User: This site on a DUF3240 domain-containing protein is largely helical, with charged side chains crowded around a few aromatic rings. How can an antibody Fv cover those rings while satisfying the charges?

The target sequence is MNVLEIFLPLDKGGGGTAESEEIERIVHELADRFGGATAFIREPAQGLWKREATIERDRIVIVEVVVRELDEAWWRDYRRQLERDFEQSEIMIRVMPCRLI

The starting Fv is VH: EVQLVESGGGLVQPGGSLRLSCAASGFTEDGRYFHWVRQAPGKGLEWVASISPKWNYPSYADSVKGRFTISADTSKNTAYLQMNSLRAEDTAVYYCARYKPPDPGETPNPLFFAYWGQGTLVTVSS VL: DIQMTQSPSSLSASVGDRVTITCRASQSISGDLAWYQQKPGKAPKLLIYSASTLASGVPSRFSGSRSGTDFTLTISSLQPEDFATYYCQQYFRVGNYTFGQGTKVEIK

Folding the sequences together gives this model.
Amino acid sequence: MNVLEIFLPLDKGGGGTAESEEIERIVHELADRFGGATAFIREPAQGLWKREATIERDRIVIVEVVVRELDEAWWRDYRRQLERDFEQSEIMIRVMPCRLI
Amino acid sequence: EVQLVESGGGLVQPGGSLRLSCAASGFTEDGRYFHWVRQAPGKGLEWVASISPKWNYPSYADSVKGRFTISADTSKNTAYLQMNSLRAEDTAVYYCARYKPPDPGETPNPLFFAYWGQGTLVTVSS
Amino acid sequence: DIQMTQSPSSLSASVGDRVTITCRASQSISGDLAWYQQKPGKAPKLLIYSASTLASGVPSRFSGSRSGTDFTLTISSLQPEDFATYYCQQYFRVGNYTFGQGTKVEIK
Repeated sequence: MNVLEIFLPLDKGGGGTAESEEIERIVHELADRFGGATAFIREPAQGLWKREATIERDRIVIVEVVVRELDEAWWRDYRRQLERDFEQSEIMIRVMPCRLI
Repeated sequence: EVQLVESGGGLVQPGGSLRLSCAASGFTEDGRYFHWVRQAPGKGLEWVASISPKWNYPSYADSVKGRFTISADTSKNTAYLQMNSLRAEDTAVYYCARYKPPDPGETPNPLFFAYWGQGTLVTVSS
Repeated sequence: DIQMTQSPSSLSASVGDRVTITCRASQSISGDLAWYQQKPGKAPKLLIYSASTLASGVPSRFSGSRSGTDFTLTISSLQPEDFATYYCQQYFRVGNYTFGQGTKVEIK
């Protein structure tokens, strides 16, 4: 089993903002393909000491998917599609081995 | 044995409305999505709309957005396509379709149309 | 939207001929491509999924292949029951399914 985390910035590279419907579409698409998906928003850190005024980070949505086997070629193509949709040069997908009990 | 049966087609004038039904039988709950695919006389296949009854999440082709509404009744294992503001170019045979159930260990899930109904004809003319 | 360009639009062939039909995607769709056969007055029938996997009950004279965004359906020895129209379809984007324009295979 593998857990994949997809990091989607809410501020698109072209200056637009991802709508909640677009995030829902991605969650539903991945849920249908892999039997389940979850999304949560990771806000930028606020109130961090002397660096908060000089460090600006976009809000991100993390979409989590558990897959039985990792098809890396498919995920590279899917990441490329997300890069087009979000107008980003790079979308991060993190893969973590897991075991379900 | 699985079956999809479309109904509700007929002759209607431009600007009119029709409601199509797709009754599914012999499927397990894994056949969650309903799809509508249409074919104009002498033309190719065109995807129209899809719905996941579990998520109540519809999607539409650009050609029908705002005019067509897909819905599902899980208690009857039936999907509906409400077609409003019909145009001559909506004249087609309308097929209901569903995914293949996934094999054990299959990934991604098989998101192609393994099951099709017989089709119901919609004619939009004055 | 992902565009699927299918060629040729029609072809004439004799029983026993090798027939090749191509479909090109406007972007990468991985291997998420299906081929369907349709006879007049009938619903489409699934032949191949995942670019090259033969559906259950489909004769082995049908095969599919992929090279990048180019996909090919091959009938190695055409039979009388194979005269039909063939469609490719991408399913890489859920809710954005697109079909090729179709290829009509006619008897010569």

Reply: Burying a polar group costs it water, so it generally needs a replacement partner. All structures and binding effects here are computed, not measured. H: and L: mark the antibody's heavy and light chains, each numbered sequentially; unprefixed residues belong to the target.

User: H:Tyr33 in CDR-H1 packs against Asp32 and hydrogen-bonds to it. What does H:p.Tyr33Ile do?

Reply: Predicted binding is about the same, so the starting design remains the incumbent. Isoleucine keeps the packing without the bond, which seems dispensable here.

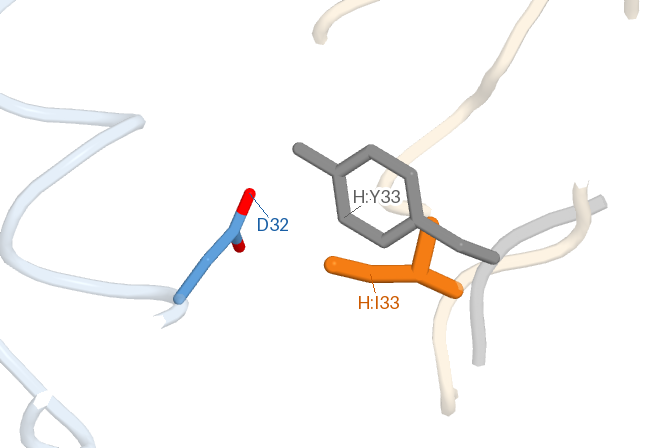
H:p.Tyr33Ile beside Asp32, with the old side chain gray, the new one orange and target residues blue. Only one of the repeated predictions is pictured each time, with dashes for its possible hydrogen bonds; some don't hold up in repeat predictions, and the text doesn't count them.

User: L:Ser30 in CDR-L1 touches Trp74, and its backbone bonds to Asp77. What about L:p.Ser30Val?

Reply: The variant underperforms in silico. Valine contacts both residues but loses the hydrogen bond; a branched, nonpolar group may sit poorly beside the carboxylate.

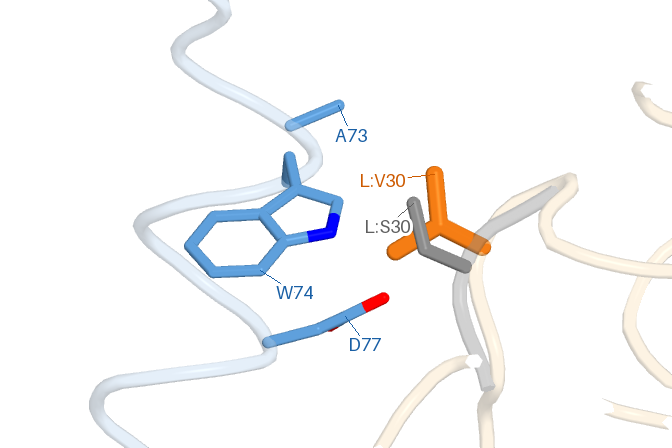
L:p.Ser30Val with Ala73, Trp74 and Asp77.

User: L:Phe92 in CDR-L3 lies against Trp74, Asp77 and Tyr78, its backbone bonding to Arg33. How does L:p.Phe92Leu fare?

Reply: It is predicted to bind worse. Those contacts survive, although L:Gln27 loses its bond to Gln81. A flat ring probably fits this aromatic patch better.

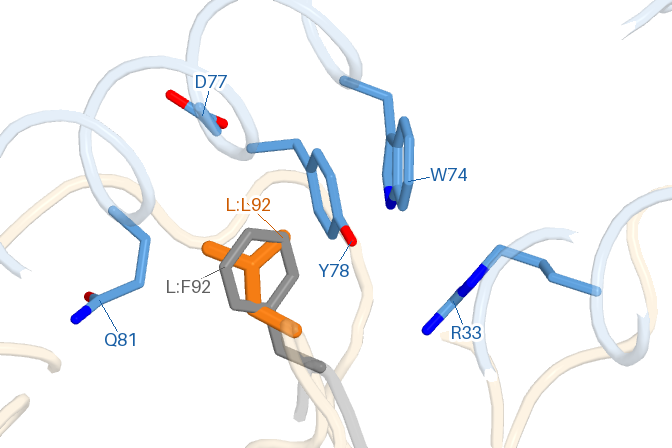
L:p.Phe92Leu with Arg33, Trp74, Asp77, Tyr78 and Gln81.

User: In CDR-H3, H:Pro108 rests on Arg33 and Phe34. And H:p.Pro108Leu?

Reply: That comes out behind in the prediction. Leucine retains only Phe34, and the L:Phe92 backbone bond to Arg33 disappears. Its branched shape may disturb the fit around that arginine.

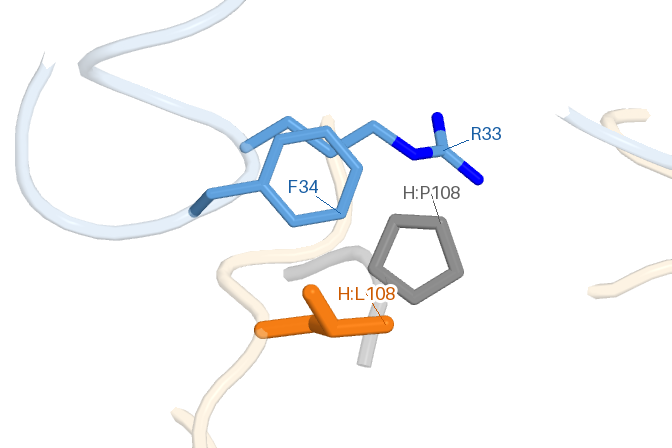
H:p.Pro108Leu near Arg33 and Phe34, with the old binder overlaid on the new pose.

User: L:Asp32 in CDR-L1 forms a salt bridge with Arg33 and a hydrogen bond with Trp74. What follows from L:p.Asp32Ile?

Reply: This variant is expected to be a weaker binder. Isoleucine touches Trp74 but makes neither polar interaction, probably leaving Arg33 short of a countercharge.

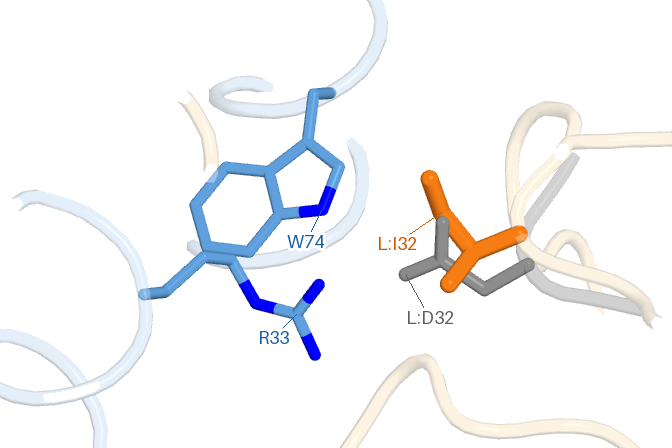
L:p.Asp32Ile with Arg33 and Trp74.

User: Back at H:Pro108, against Arg33 and Phe34, what does H:p.Pro108Met give?

Reply: It outperforms the starting design in silico and becomes the incumbent. Methionine contacts Phe34, Asp71 and Trp74, while H:Tyr57 gains a bond to the Arg25 backbone. The flexible, unbranched side chain apparently reaches surface that leucine misses.

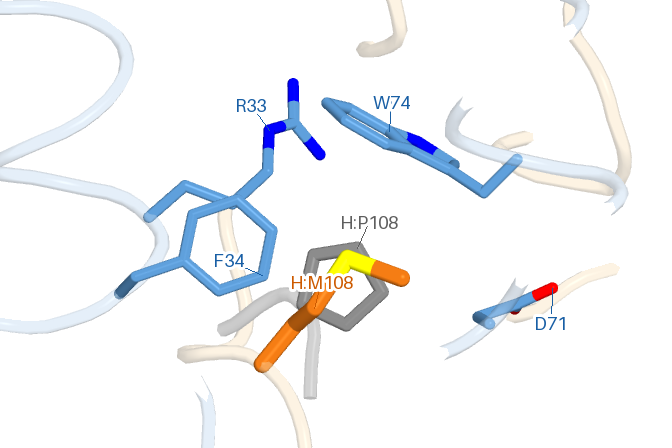
H:p.Pro108Met with Arg33, Phe34, Asp71 and Trp74.

User: L:Ser28 in CDR-L1 hydrogen-bonds to Asp77. What about L:p.Ser28His?

Reply: The prediction is essentially level, and the incumbent stays. Histidine instead packs against Arg80 and bonds to it, plausibly an even trade.

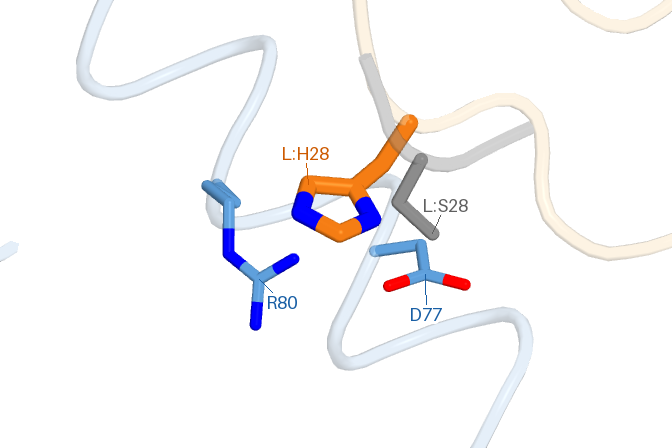
L:p.Ser28His with Asp77 and Arg80.

User: L:Arg93 in CDR-L3 touches Gln81 and forms a salt bridge with Asp85, but sits near the like-charged Arg25. How does L:p.Arg93Tyr compare?

Reply: It is predicted to bind worse. Tyrosine spreads across Arg25, Glu29, Tyr78, Gln81 and Asp85, hydrogen-bonding to the last, while H:Tyr57 loses its Arg25 bond. Broader packing seemingly cannot replace the charge pair.

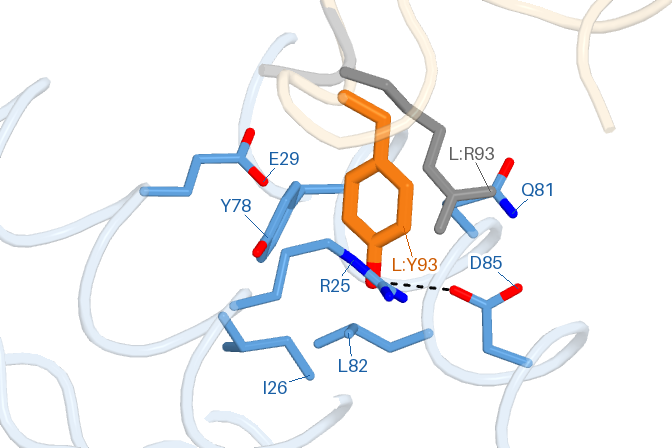
L:p.Arg93Tyr among Arg25, Glu29, Tyr78, Gln81 and Asp85.

User: L:Phe92 still meets Arg33, Trp74, Asp77 and Tyr78. What does L:p.Phe92Leu do alongside H:Met108?

Reply: It comes out far behind in the prediction. Leucine keeps the backbone bond to Arg33 but packs only against Trp74, again suggesting that this patch needs the broader ring.

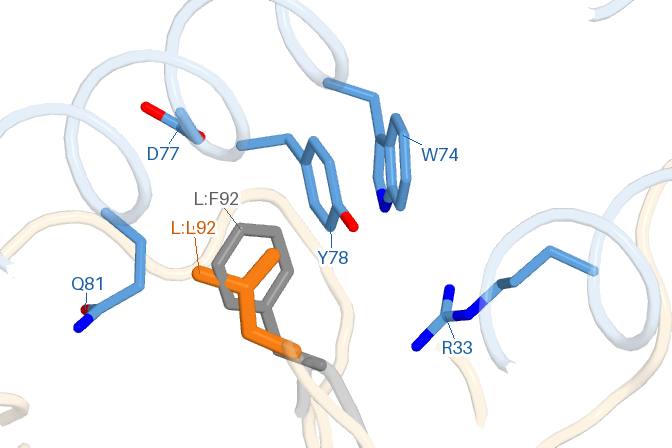
L:p.Phe92Leu with Arg33, Trp74, Asp77, Tyr78 and Gln81.

User: H:Trp55 in CDR-H2 covers His28 and Ala31. And H:p.Trp55His?

Reply: Predicted binding hardly moves, so tryptophan stays. Histidine touches only His28, implying that the Ala31 contact adds little.

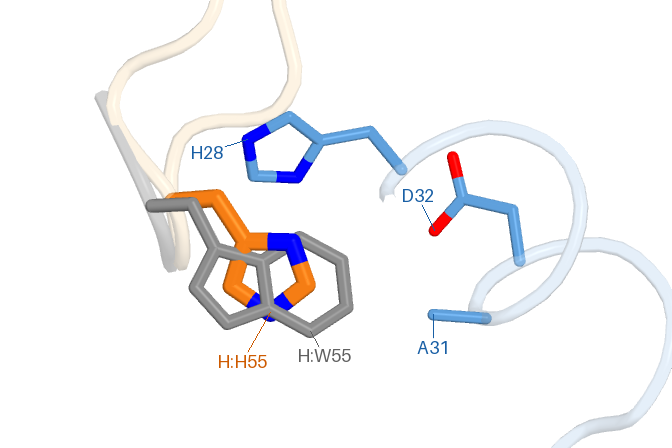
H:p.Trp55His with His28, Ala31 and Asp32.

User: H:Asn109 in CDR-H3 bonds to the Asp32 backbone, packs on Arg33 and shares a backbone-to-backbone bond with it. What about H:p.Asn109Gln?

Reply: A weaker binder is expected. Of those contacts, only the backbone-to-backbone bond remains. The extra methylene probably carries the amide out of position for Asp32.

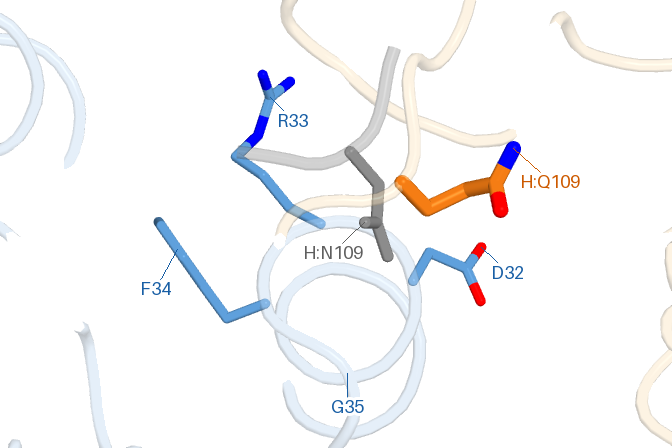
H:p.Asn109Gln with Asp32, Arg33, Phe34 and Gly35.

User: H:Gly105 in CDR-H3 just grazes Arg68. What does H:p.Gly105Leu do?

Reply: It ties with the incumbent in silico and is not kept. Leucine also only brushes Arg68, so the added bulk seems to find little to grip.

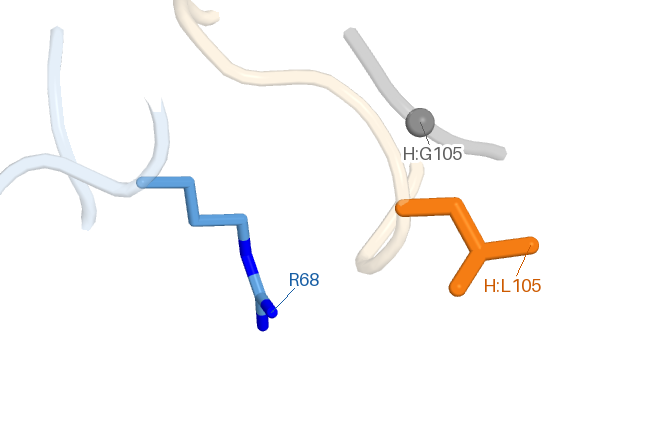
H:p.Gly105Leu near Arg68.

User: H:Tyr57 in CDR-H2 lies along Glu24, Arg25 and His28, bonding to the Arg25 backbone. How does H:p.Tyr57Pro fare?

Reply: The variant underperforms in silico. Proline makes only faint contact with His28, presumably lacking the reach to cover this helix.

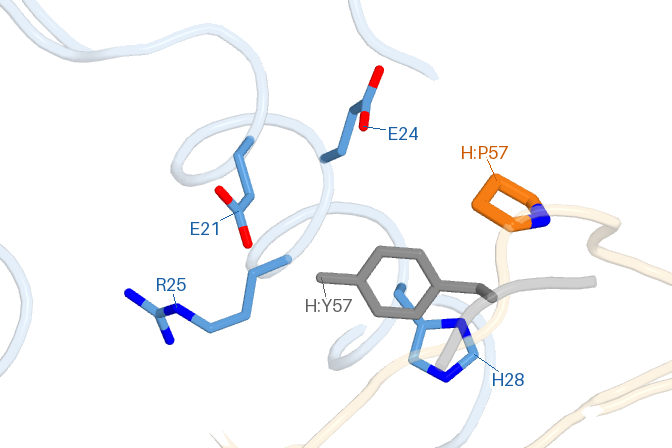
H:p.Tyr57Pro with Glu21, Glu24, Arg25 and His28.

User: In the incumbent, H:Tyr33 packs against Asp32 without a hydrogen bond. What about H:p.Tyr33His?

Reply: This one is predicted to bind better and becomes the incumbent. Histidine both packs and hydrogen-bonds with Asp32, and L:Ser30 gains a bond to Asp77. The shorter ring may meet the carboxylate at a better angle, though the earlier isoleucine tie suggests that a bond alone is not the explanation.

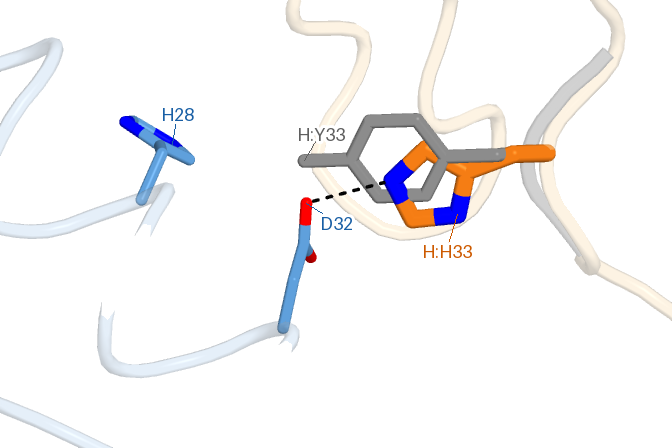
H:p.Tyr33His with His28 and Asp32.

User: H:Asn109 still bonds to the backbones of Asp32 and Arg33 and packs on the latter. What does H:p.Asn109Gln do with H:His33 present?

Reply: It comes out behind in the prediction. Glutamine now packs against both residues and keeps the Arg33 bond, but again misses the Asp32 backbone bond, pointing to side-chain length.

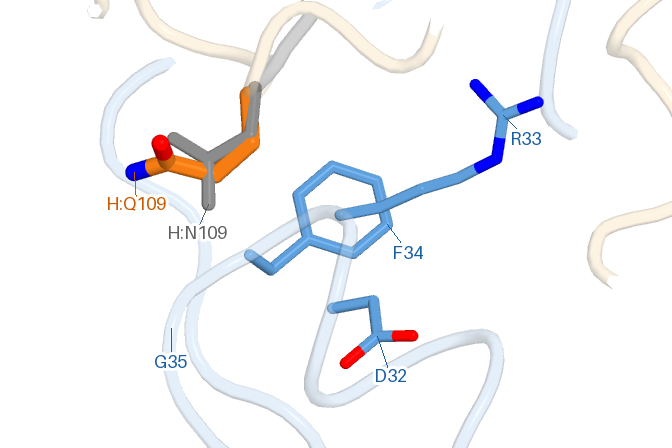
H:p.Asn109Gln with Asp32, Arg33, Phe34 and Gly35.

User: H:Trp55 now rests on His28 alone. And H:p.Trp55Ser?

Reply: No real change in binding is predicted, and the incumbent stands. Serine scarcely reaches His28, so the large ring appears to contribute little.

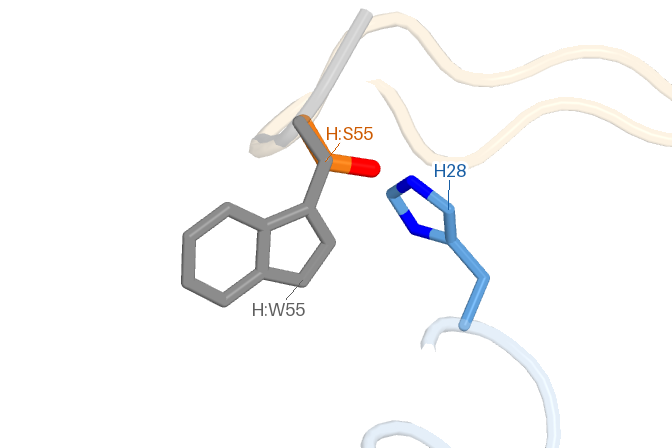
H:p.Trp55Ser near His28.

User: L:Gly95 in CDR-L3 has no consistent target contact. What does L:p.Gly95Ser give?

Reply: It is expected to be a stronger binder and is carried forward. Serine packs against Arg25 and Glu29, bonding to Glu29 through both backbone and hydroxyl. L:Arg93 also gains a salt bridge with Glu29 and no longer crowds Arg25. A small donor probably helps organize these charges.

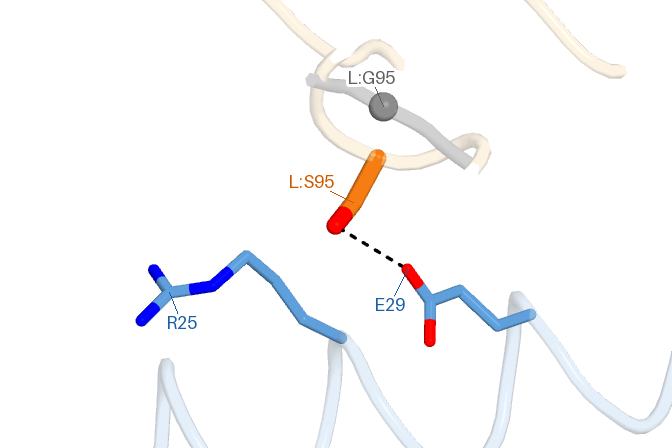
L:p.Gly95Ser with Arg25 and Glu29.

User: Which design is best overall?

Reply: The one carrying H:p.Tyr33His + H:p.Pro108Met + L:p.Gly95Ser. It is predicted to bind far better than the starting Fv, with a confidently modelled interface.

Its sequence is VH: EVQLVESGGGLVQPGGSLRLSCAASGFTEDGRHFHWVRQAPGKGLEWVASISPKWNYPSYADSVKGRFTISADTSKNTAYLQMNSLRAEDTAVYYCARYKPPDPGETMNPLFFAYWGQGTLVTVSS VL: DIQMTQSPSSLSASVGDRVTITCRASQSISGDLAWYQQKPGKAPKLLIYSASTLASGVPSRFSGSRSGTDFTLTISSLQPEDFATYYCQQYFRVSNYTFGQGTKVEIK

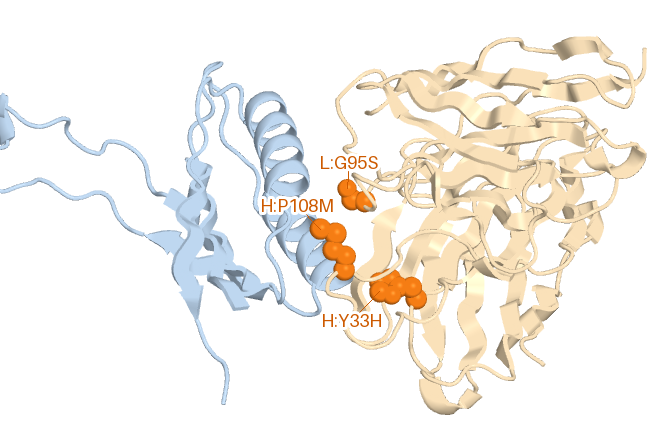
The final complex, with the target pale blue, the binder pale orange and the changed side chains as orange spheres.

User: What does this target want from a binder?

Reply: Around Arg33 and Trp74, the predictions favor a carboxylate at L:32, an aromatic ring at L:92, a short amide at H:109 and flexible methionine at H:108. They also favor histidine at H:33 facing Asp32, arginine at L:93 pairing with Glu29 and Asp85, serine at L:30 and L:95, and tyrosine along the helix at H:57. Positions H:55, H:105 and L:28 tolerate the substitutions tried.

The predictions argue against trading the salt bridges for neutral packing, lengthening H:Asn109, or placing proline at H:57, valine at L:30, or leucine at L:92 or H:108.